# Mutating a minibinder against RsfS

The target is ribosomal silencing factor RsfS from a Nitrospinota bacterium: MKKDFTPDQKKQIYACYHALMDKKAEEVLVLDLRGISSVADFFVICHGGSQRQVQAISDNVEQAFRSGGVKDYRVEGRETGTWVLMDFHDIVVHVFYHTARAFYALENLWSDARTLEGREIQAWG

The starting design is a 66-residue minibinder: MTEKEKRKLRLKDLIGMLAKIVKILDNKEQNAKRNGEPPETVEMFADAKKAFADAKDRRLEEYLAL

In silico complex, binder last:
């Protein structure tokens, strides 16, 4: 069953996606977890080609959510740049250094989740 | 639900996700050891495992303080 997106969801997802693309994040996946998991409404998973790029991607994403008014979020793993988890409440973002993308199994945990297409997200902007 | 109840439920679910991540990384670390993979590959999984285990512990402390 296809689920509608609220205007606020579209804005948040678009801003997140744009921040990822701006820093050239690779293999971006946006998973719709609504009705599947209570962890978040959406998972965003991507990687960078270096630990420095992972940190830059993560910083840009964080700035995008802060600019969107998100408060009291959590960031884990930023100092290592191996795997950064950012919990923005409704959206959880995972940024991997590509050699540490041990998490090919992560998206398989939610294999029933719809994947949003980049074209669809870009159309919301 | 109240805002406090929403935060507690969300935090509980986040702790569960972090526990799954730690378990996945532990399994990958053990498999890498068993398969004789390079020490740096084993260490990569172990380091990530520690980071998320620490994150889980911090979230658990928050949960218990609510």
């Amino acid at each position: 069953m296809k689920k509608d997106f609220t205007p606020d969801q579209k804005k948040q997802i678009y801003a997140c996606y744009h921040a990822l693309m701006d820093k050239k994040a690779e293999e971006v996946l946006v998973l719709d977890l609504r009705g599947i998991s209570s962890v978040a409404d959406f998972f965003v998973i991507c990687h960078g080609g270096s630990q420095r790029q992972v940190q830059a991607i993560s910083d840009n994403v964080e700035q995008a959510f802060r600019s969107g008014g998100v408060k009291d979020y959590r960031v884990e793993g930023r100092e290592t740049g191996t795997w950064v988890l950012m919990d923005f409440h409704d959206i959880v973002v995972h940024v991997f250094y590509h050699t540490a993308r041990a998490f090919y199994a992560l998206e398989n945990l939610w294999s029933d989740a719809r994947t949003l297409e980049g074209r669809e997200i870009q159309a919301w902007g | 639900m109240t805002e406090k109840e929403k935060r507690k439920l969300r935090l509980k679910d986040l702790i569960g996700m972090l526990a799954k991540i730690v378990k996945i990384l532990d399994n990958k670390e053990q498999n890498a050891k068993r398969n004789g993979e390079p020490p740096e590959t084993v260490e990569m999984f172990a380091d990530a495992k520690k980071a998320f285990a620490d994150a889980k512990d911090r979230r658990l402390e928050e949960y218990l303080a609510l």

The site centres on target strands carrying Arg74, Glu76, Trp83, Leu85 and Asp87, bordered by loops and helices. Two binder helices lie against it. All structures and binding effects here come from computation, not experiment. Each trial mutates the parent sequence, meaning the best binder so far.

## Trial 1: arginine 59 to histidine

Where is this variant predicted to land relative to the parent sequence? On par. Arg59, on the second helix, forms a salt bridge with target Glu76 but lies against the like-charged target Arg74. Histidine touches both without the bridge, so lost attraction may balance relieved repulsion. The parent stays.

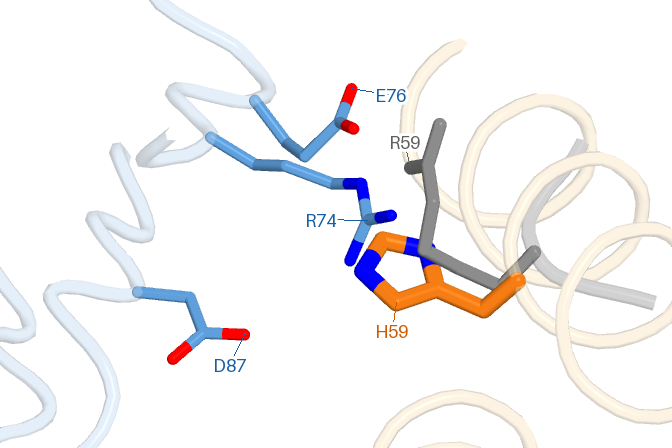
Arginine 59 to histidine, with the old side chain gray, the new one orange and target Arg74, Glu76 and Asp87 blue. Dashes in these pictures mark polar contacts in a single prediction; only those that persist from model to model count as bonds in the text.

## Trial 2: asparagine 27 to serine

Would serine here be expected to give a firmer hold? No, about the same. Neither residue makes steady target contact from this first-helix position. Binder Leu25 leaves target Trp83 and binder Phe52 leaves target Leu85, at no evident cost. Asparagine stays.

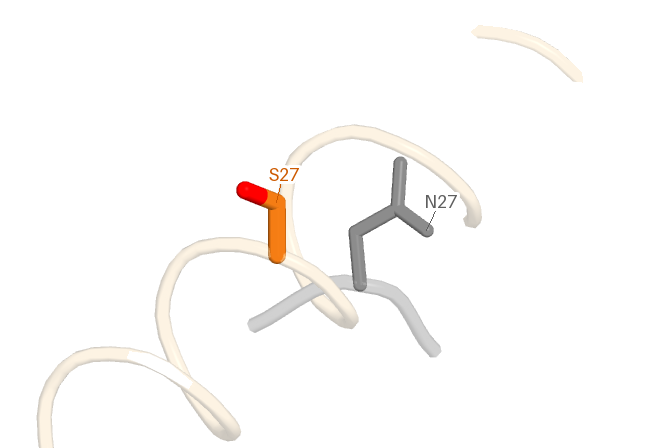
Asparagine 27 to serine, with no target residue near enough to draw.

## Trial 3: glutamate 61 to lysine

Is this mutation likely to strengthen binding? No, it is predicted to be neutral. Neither side chain engages the target from this second-helix position, which probably explains why reversing the charge matters so little. Glutamate stays.

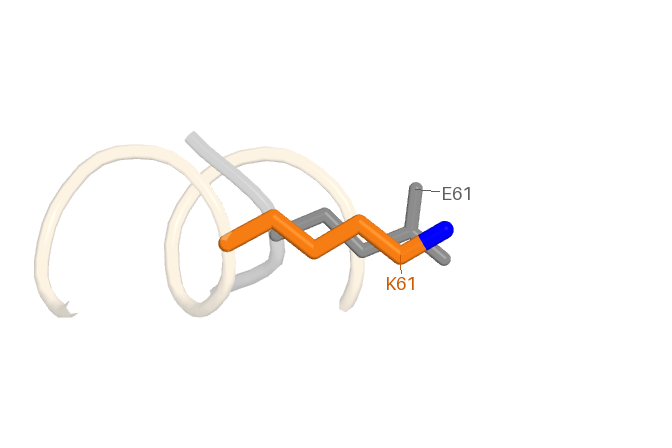
Glutamate 61 to lysine, with no target residue close by.

## Trial 4: arginine 58 to glutamine

Is this variant predicted to bind worse than the parent sequence? No, they are comparable. Arg58, on the second helix, pairs with target Glu76, which glutamine only grazes. That salt bridge seems dispensable, though arginine is kept.

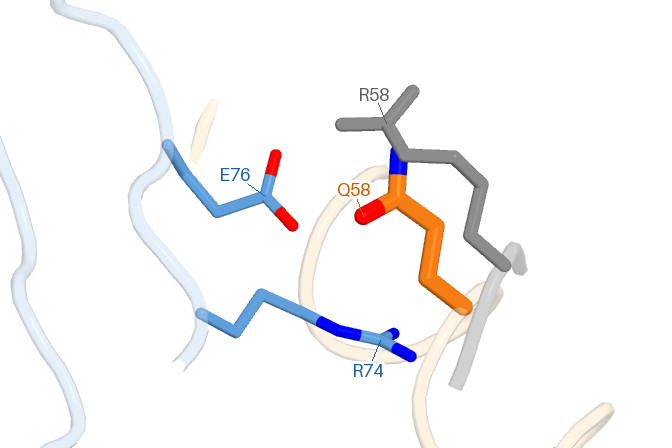
Arginine 58 to glutamine, beside target Arg74 and Glu76.

## Trial 5: phenylalanine 52 to tyrosine

Is this mutation favourable for predicted binding? No, unfavourable. Phe52, on the second helix, rests on target Trp83 and Leu85. Tyrosine leaves the binder without a reliable pose, perhaps because its hydroxyl suits this greasy patch poorly. Phenylalanine stays.

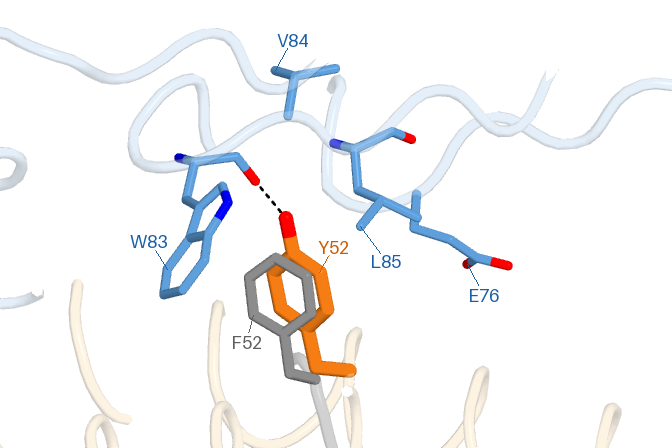
Phenylalanine 52 to tyrosine, with target Glu76, Trp83, Val84 and Leu85.

## Trial 6: glutamate 62 to arginine

Where does this variant fall against the parent sequence in predicted binding? Below it. Glu62, late in the second helix, forms a salt bridge with target Arg74. The variant's placement is uncertain, but a positive charge would plausibly turn attraction into repulsion. Glutamate stays.

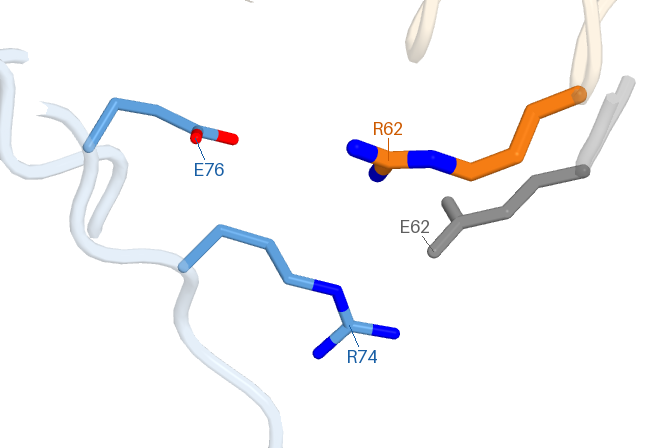
Glutamate 62 to arginine, near target Arg74 and Glu76.

## Trial 7: arginine 59 to glutamate

Would glutamate here be expected to tighten the grip? No, it loosens it. No dependable pose emerges. An acid might suit target Arg74, but it could repel target Glu76, arginine's partner. Since histidine is tolerated, the negative charge is a likelier cause than the missing bridge. Arginine stays.

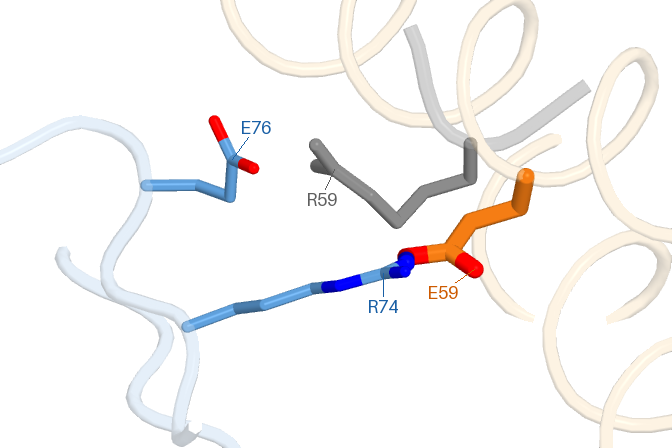
Arginine 59 to glutamate, facing target Arg74 and Glu76.

## Trial 8: arginine 10 to tyrosine

Is this mutation likely to improve binding? No, it is predicted to weaken it. From the first helix, Arg10 hydrogen-bonds to the backbone of target Val39 and His89, lies against His89 and pairs with target Asp87. Uncharged tyrosine probably cannot reproduce this network, and the pose becomes unclear. Arginine stays.

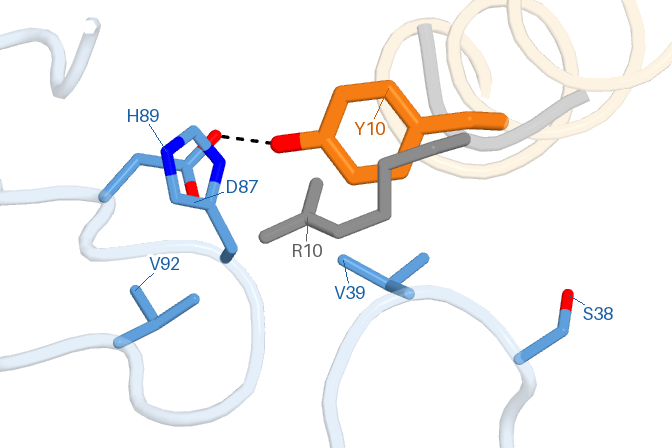
Arginine 10 to tyrosine, among target Ser38, Val39, Asp87, His89 and Val92.

## Trial 9: alanine 55 to glutamate

Is this variant predicted to be a poorer binder than the parent sequence? Yes, poorer. Ala55, on the second helix, sits against target Glu76. The variant has no trustworthy pose; a longer, acidic side chain may both crowd and repel that glutamate. Alanine stays.

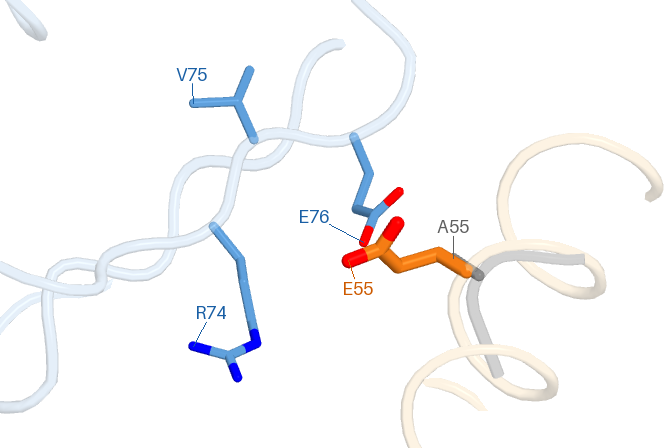
Alanine 55 to glutamate, laid onto the earlier design's pose, with target Arg74, Val75 and Glu76.

## Trial 10: methionine 44 to leucine

Do the predictions count this mutation as favourable? No, unfavourable. Met44, early in the second helix, lies on target Thr99 and Ala100. Leucine is also hydrophobic but shorter and branched, and may fit less well, though its pose is too uncertain to tell. Methionine stays.

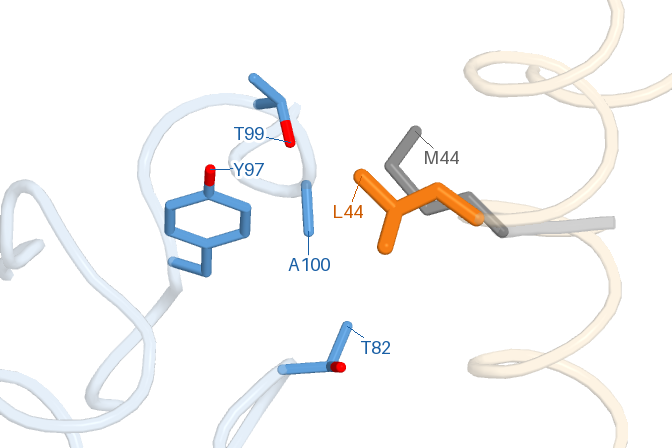
Methionine 44 to leucine, near target Thr82, Tyr97, Thr99 and Ala100.

## Trial 11: arginine 10 to leucine

Where do the predictions place this variant relative to the parent sequence? Below it. Leucine's side chain can neither pair with target Asp87 nor hydrogen-bond to the target backbone. As with tyrosine, the pose is unresolved, suggesting that arginine's polar tip matters. Arginine stays.

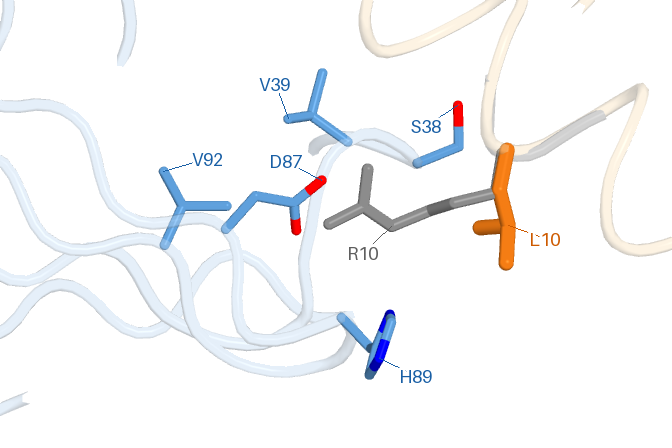
Arginine 10 to leucine, laid onto the earlier design's pose, with target Val39, Asp87 and His89.

## Trial 12: lysine 28 to leucine

Would leucine here be expected to hold the target more firmly? No, about as firmly. Lys28, late in the first helix, touches target Ala102; leucine also reaches target Arg101. Binder Met17 gains target Val92, but binder Arg10 and Asp13 lose hydrogen bonds to target Val39 and Ser38, respectively. These changes may cancel. Lysine stays.

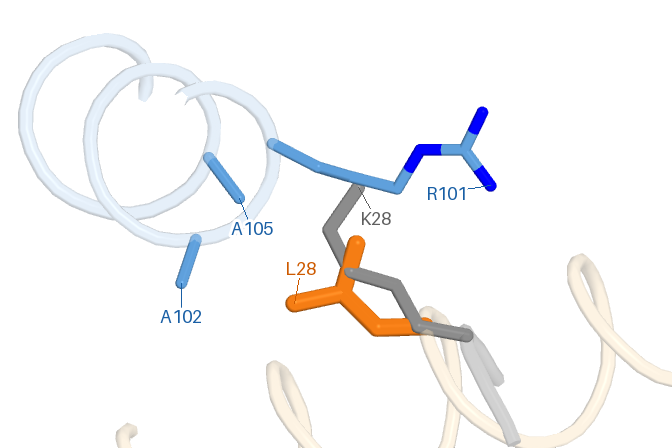
Lysine 28 to leucine, beside target Arg101, Ala102 and Ala105.

## Trial 13: phenylalanine 45 to tyrosine

Is this mutation likely to strengthen binding? Yes, the prediction improves. Phe45, on the second helix, has no steady target contact, while tyrosine just brushes target Thr99. Its hydroxyl may offer a polar partner, but so faint a contact hardly explains the gain. This variant becomes the parent sequence.

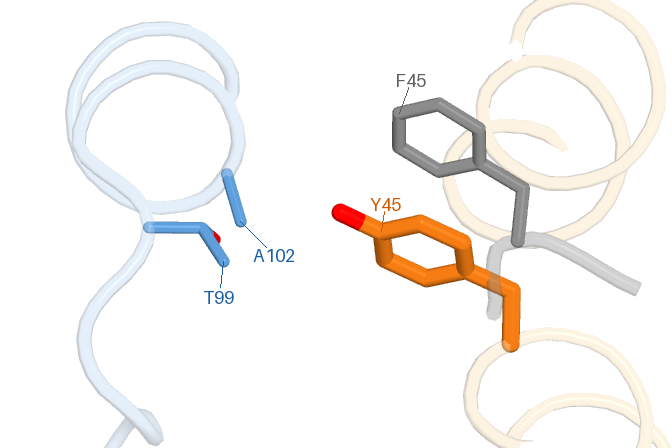
Phenylalanine 45 to tyrosine, near target Thr99 and Ala102.

## Trial 14: methionine 44 to valine

Is this variant predicted to bind worse than the parent sequence? Yes, far worse. In this parent, Met44 rests on target Thr82 and Tyr97. Valine gives no convincing pose. Together with leucine, this suggests a need for methionine's reach and flexibility. Methionine stays.

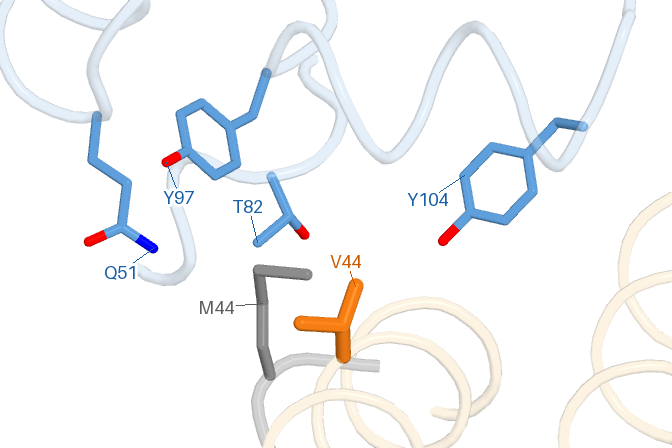
Methionine 44 to valine, with target Gln51, Thr82, Tyr97 and Tyr104.

## Trial 15: leucine 25 to phenylalanine

Is this a favourable mutation for modelled binding? No, strongly unfavourable. Leu25, on the first helix, nestles against target Trp83. A rigid ring may be too bulky here, although the variant cannot be placed with confidence. Leucine stays.

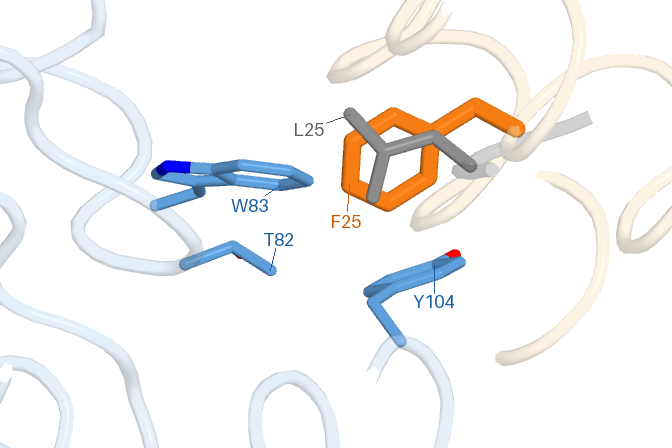
Leucine 25 to phenylalanine, by target Thr82, Trp83 and Tyr104.

## Trial 16: arginine 10 to leucine, alongside Tyr45

Where is this variant predicted to land against the current parent sequence? Far below it. Arg10 still ties together target Val39, Asp87 and His89, and leucine again leaves the pose in doubt. Binder Tyr45 apparently cannot compensate. Arginine stays.

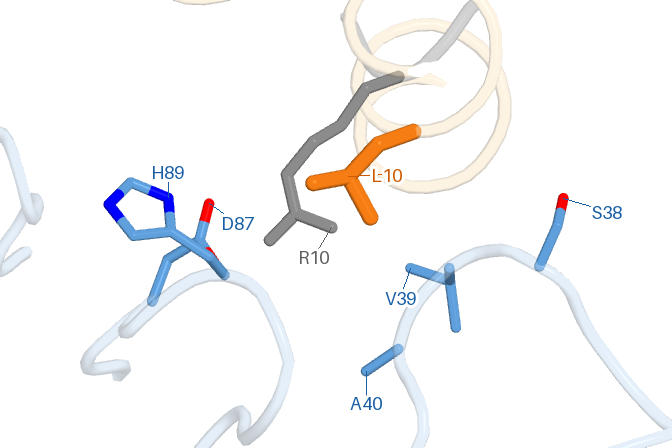
Arginine 10 to leucine, with target Ser38, Val39, Ala40, Asp87 and His89.

## Trial 17: leucine 14 to tyrosine

Would tyrosine here be expected to secure the target more firmly? Yes, much more firmly. Leu14, on the first helix, scarcely reaches target Asp87. Tyrosine lies against target Arg74, Leu85 and Asp87 and hydrogen-bonds to target Glu76, so its ring probably fills an underused space.

Elsewhere, binder Lys28 gains a hydrogen bond to the backbone of target Thr99 and binder Met44 meets target Gln51, although binder Arg10 nears the like-charged target Arg74. This variant becomes the parent sequence.

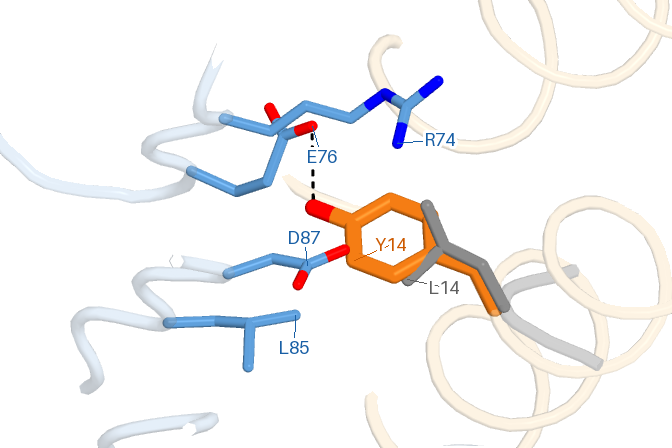
Leucine 14 to tyrosine, against target Arg74, Glu76, Leu85 and Asp87.

## Trial 18: tyrosine 14 to phenylalanine

Is this mutation likely to make binding stronger? Yes, according to the prediction. Phenylalanine gives up target Arg74 and the hydrogen bond to target Glu76, keeps target Leu85 and Asp87, and adds target Val39. The ring therefore seems to matter more than the hydroxyl.

Binder Arg59 gains a salt bridge with target Asp87, binder Leu9 meets target Ser38, and binder Arg10 moves away from target Arg74. Packing is lost between Arg10 and target His89 and between binder Met17 and target Leu85. The mutation is carried forward.

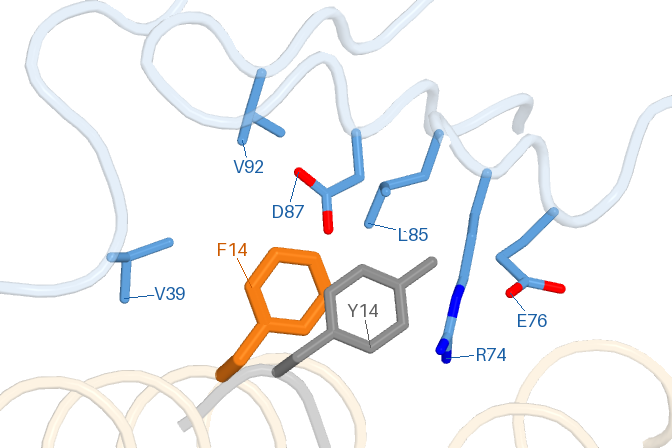
Tyrosine 14 to phenylalanine, among target Val39, Arg74, Glu76, Leu85, Asp87 and Val92.

## Trial 19: phenylalanine 52 to methionine

Is this variant predicted to bind less well than the parent sequence? Yes, far less well. Phe52 spans target Glu76, Trp83 and Leu85, whereas methionine keeps only Trp83. The binder shifts: its Phe14 trades target Leu85 for Val92, and its Ile24 and Leu25 leave target Trp83 for target Leu109 and Tyr104, respectively. With the tyrosine result, this suggests that a flat, wholly nonpolar ring steadies the pose. Phenylalanine stays.

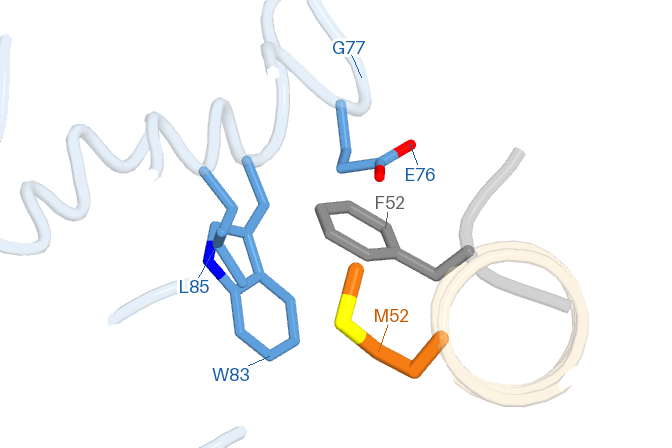
Phenylalanine 52 to methionine, with target Glu76, Gly77, Trp83 and Leu85.

## What RsfS wants from a binder

The best design combines phenylalanine 45 to tyrosine with leucine 14 to phenylalanine. Its interface is confidently modelled, and its predicted binding is far better than the starting design's.

Its sequence is: MTEKEKRKLRLKDFIGMLAKIVKILDNKEQNAKRNGEPPETVEMYADAKKAFADAKDRRLEEYLAL

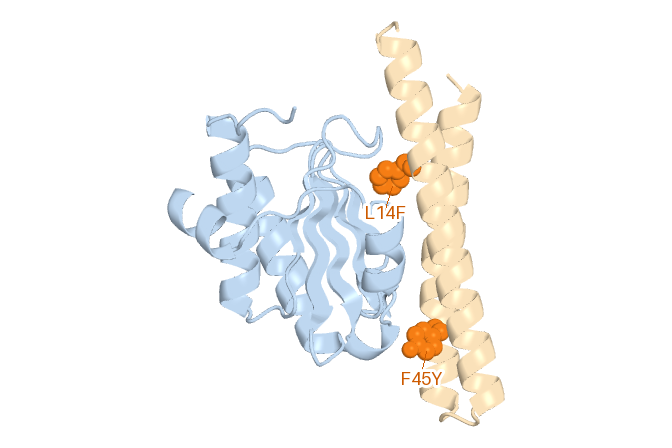
The whole final complex, with the target pale blue, the binder pale orange and side chains that differ from the start as orange spheres.

The predictions favor a hydrophobic centre. Phenylalanines at binder positions 14 and 52 both cover target Leu85, while binder Ile21, Ile24, Leu25 and Phe52 gather around target Trp83. At one edge, they favor flexible methionine at binder position 44 and tyrosine at 45, which in the final model touches target Thr82 and hydrogen-bonds to the side chain and backbone of target Thr99.

Among the charges, they favor binder Arg10, anchored to target Asp87 and the nearby loop backbone, and binder Glu62 opposite target Arg74. Small Ala55 suits the approach to target Glu76. Binder positions 27, 28, 58 and 61 tolerate the substitutions tried, and 59 accepts histidine.

On the binder, the predictions argue against acids at 55 or 59, arginine at 62, leucine or tyrosine at 10, shorter branched side chains at 44, phenylalanine at 25, and tyrosine or methionine at 52.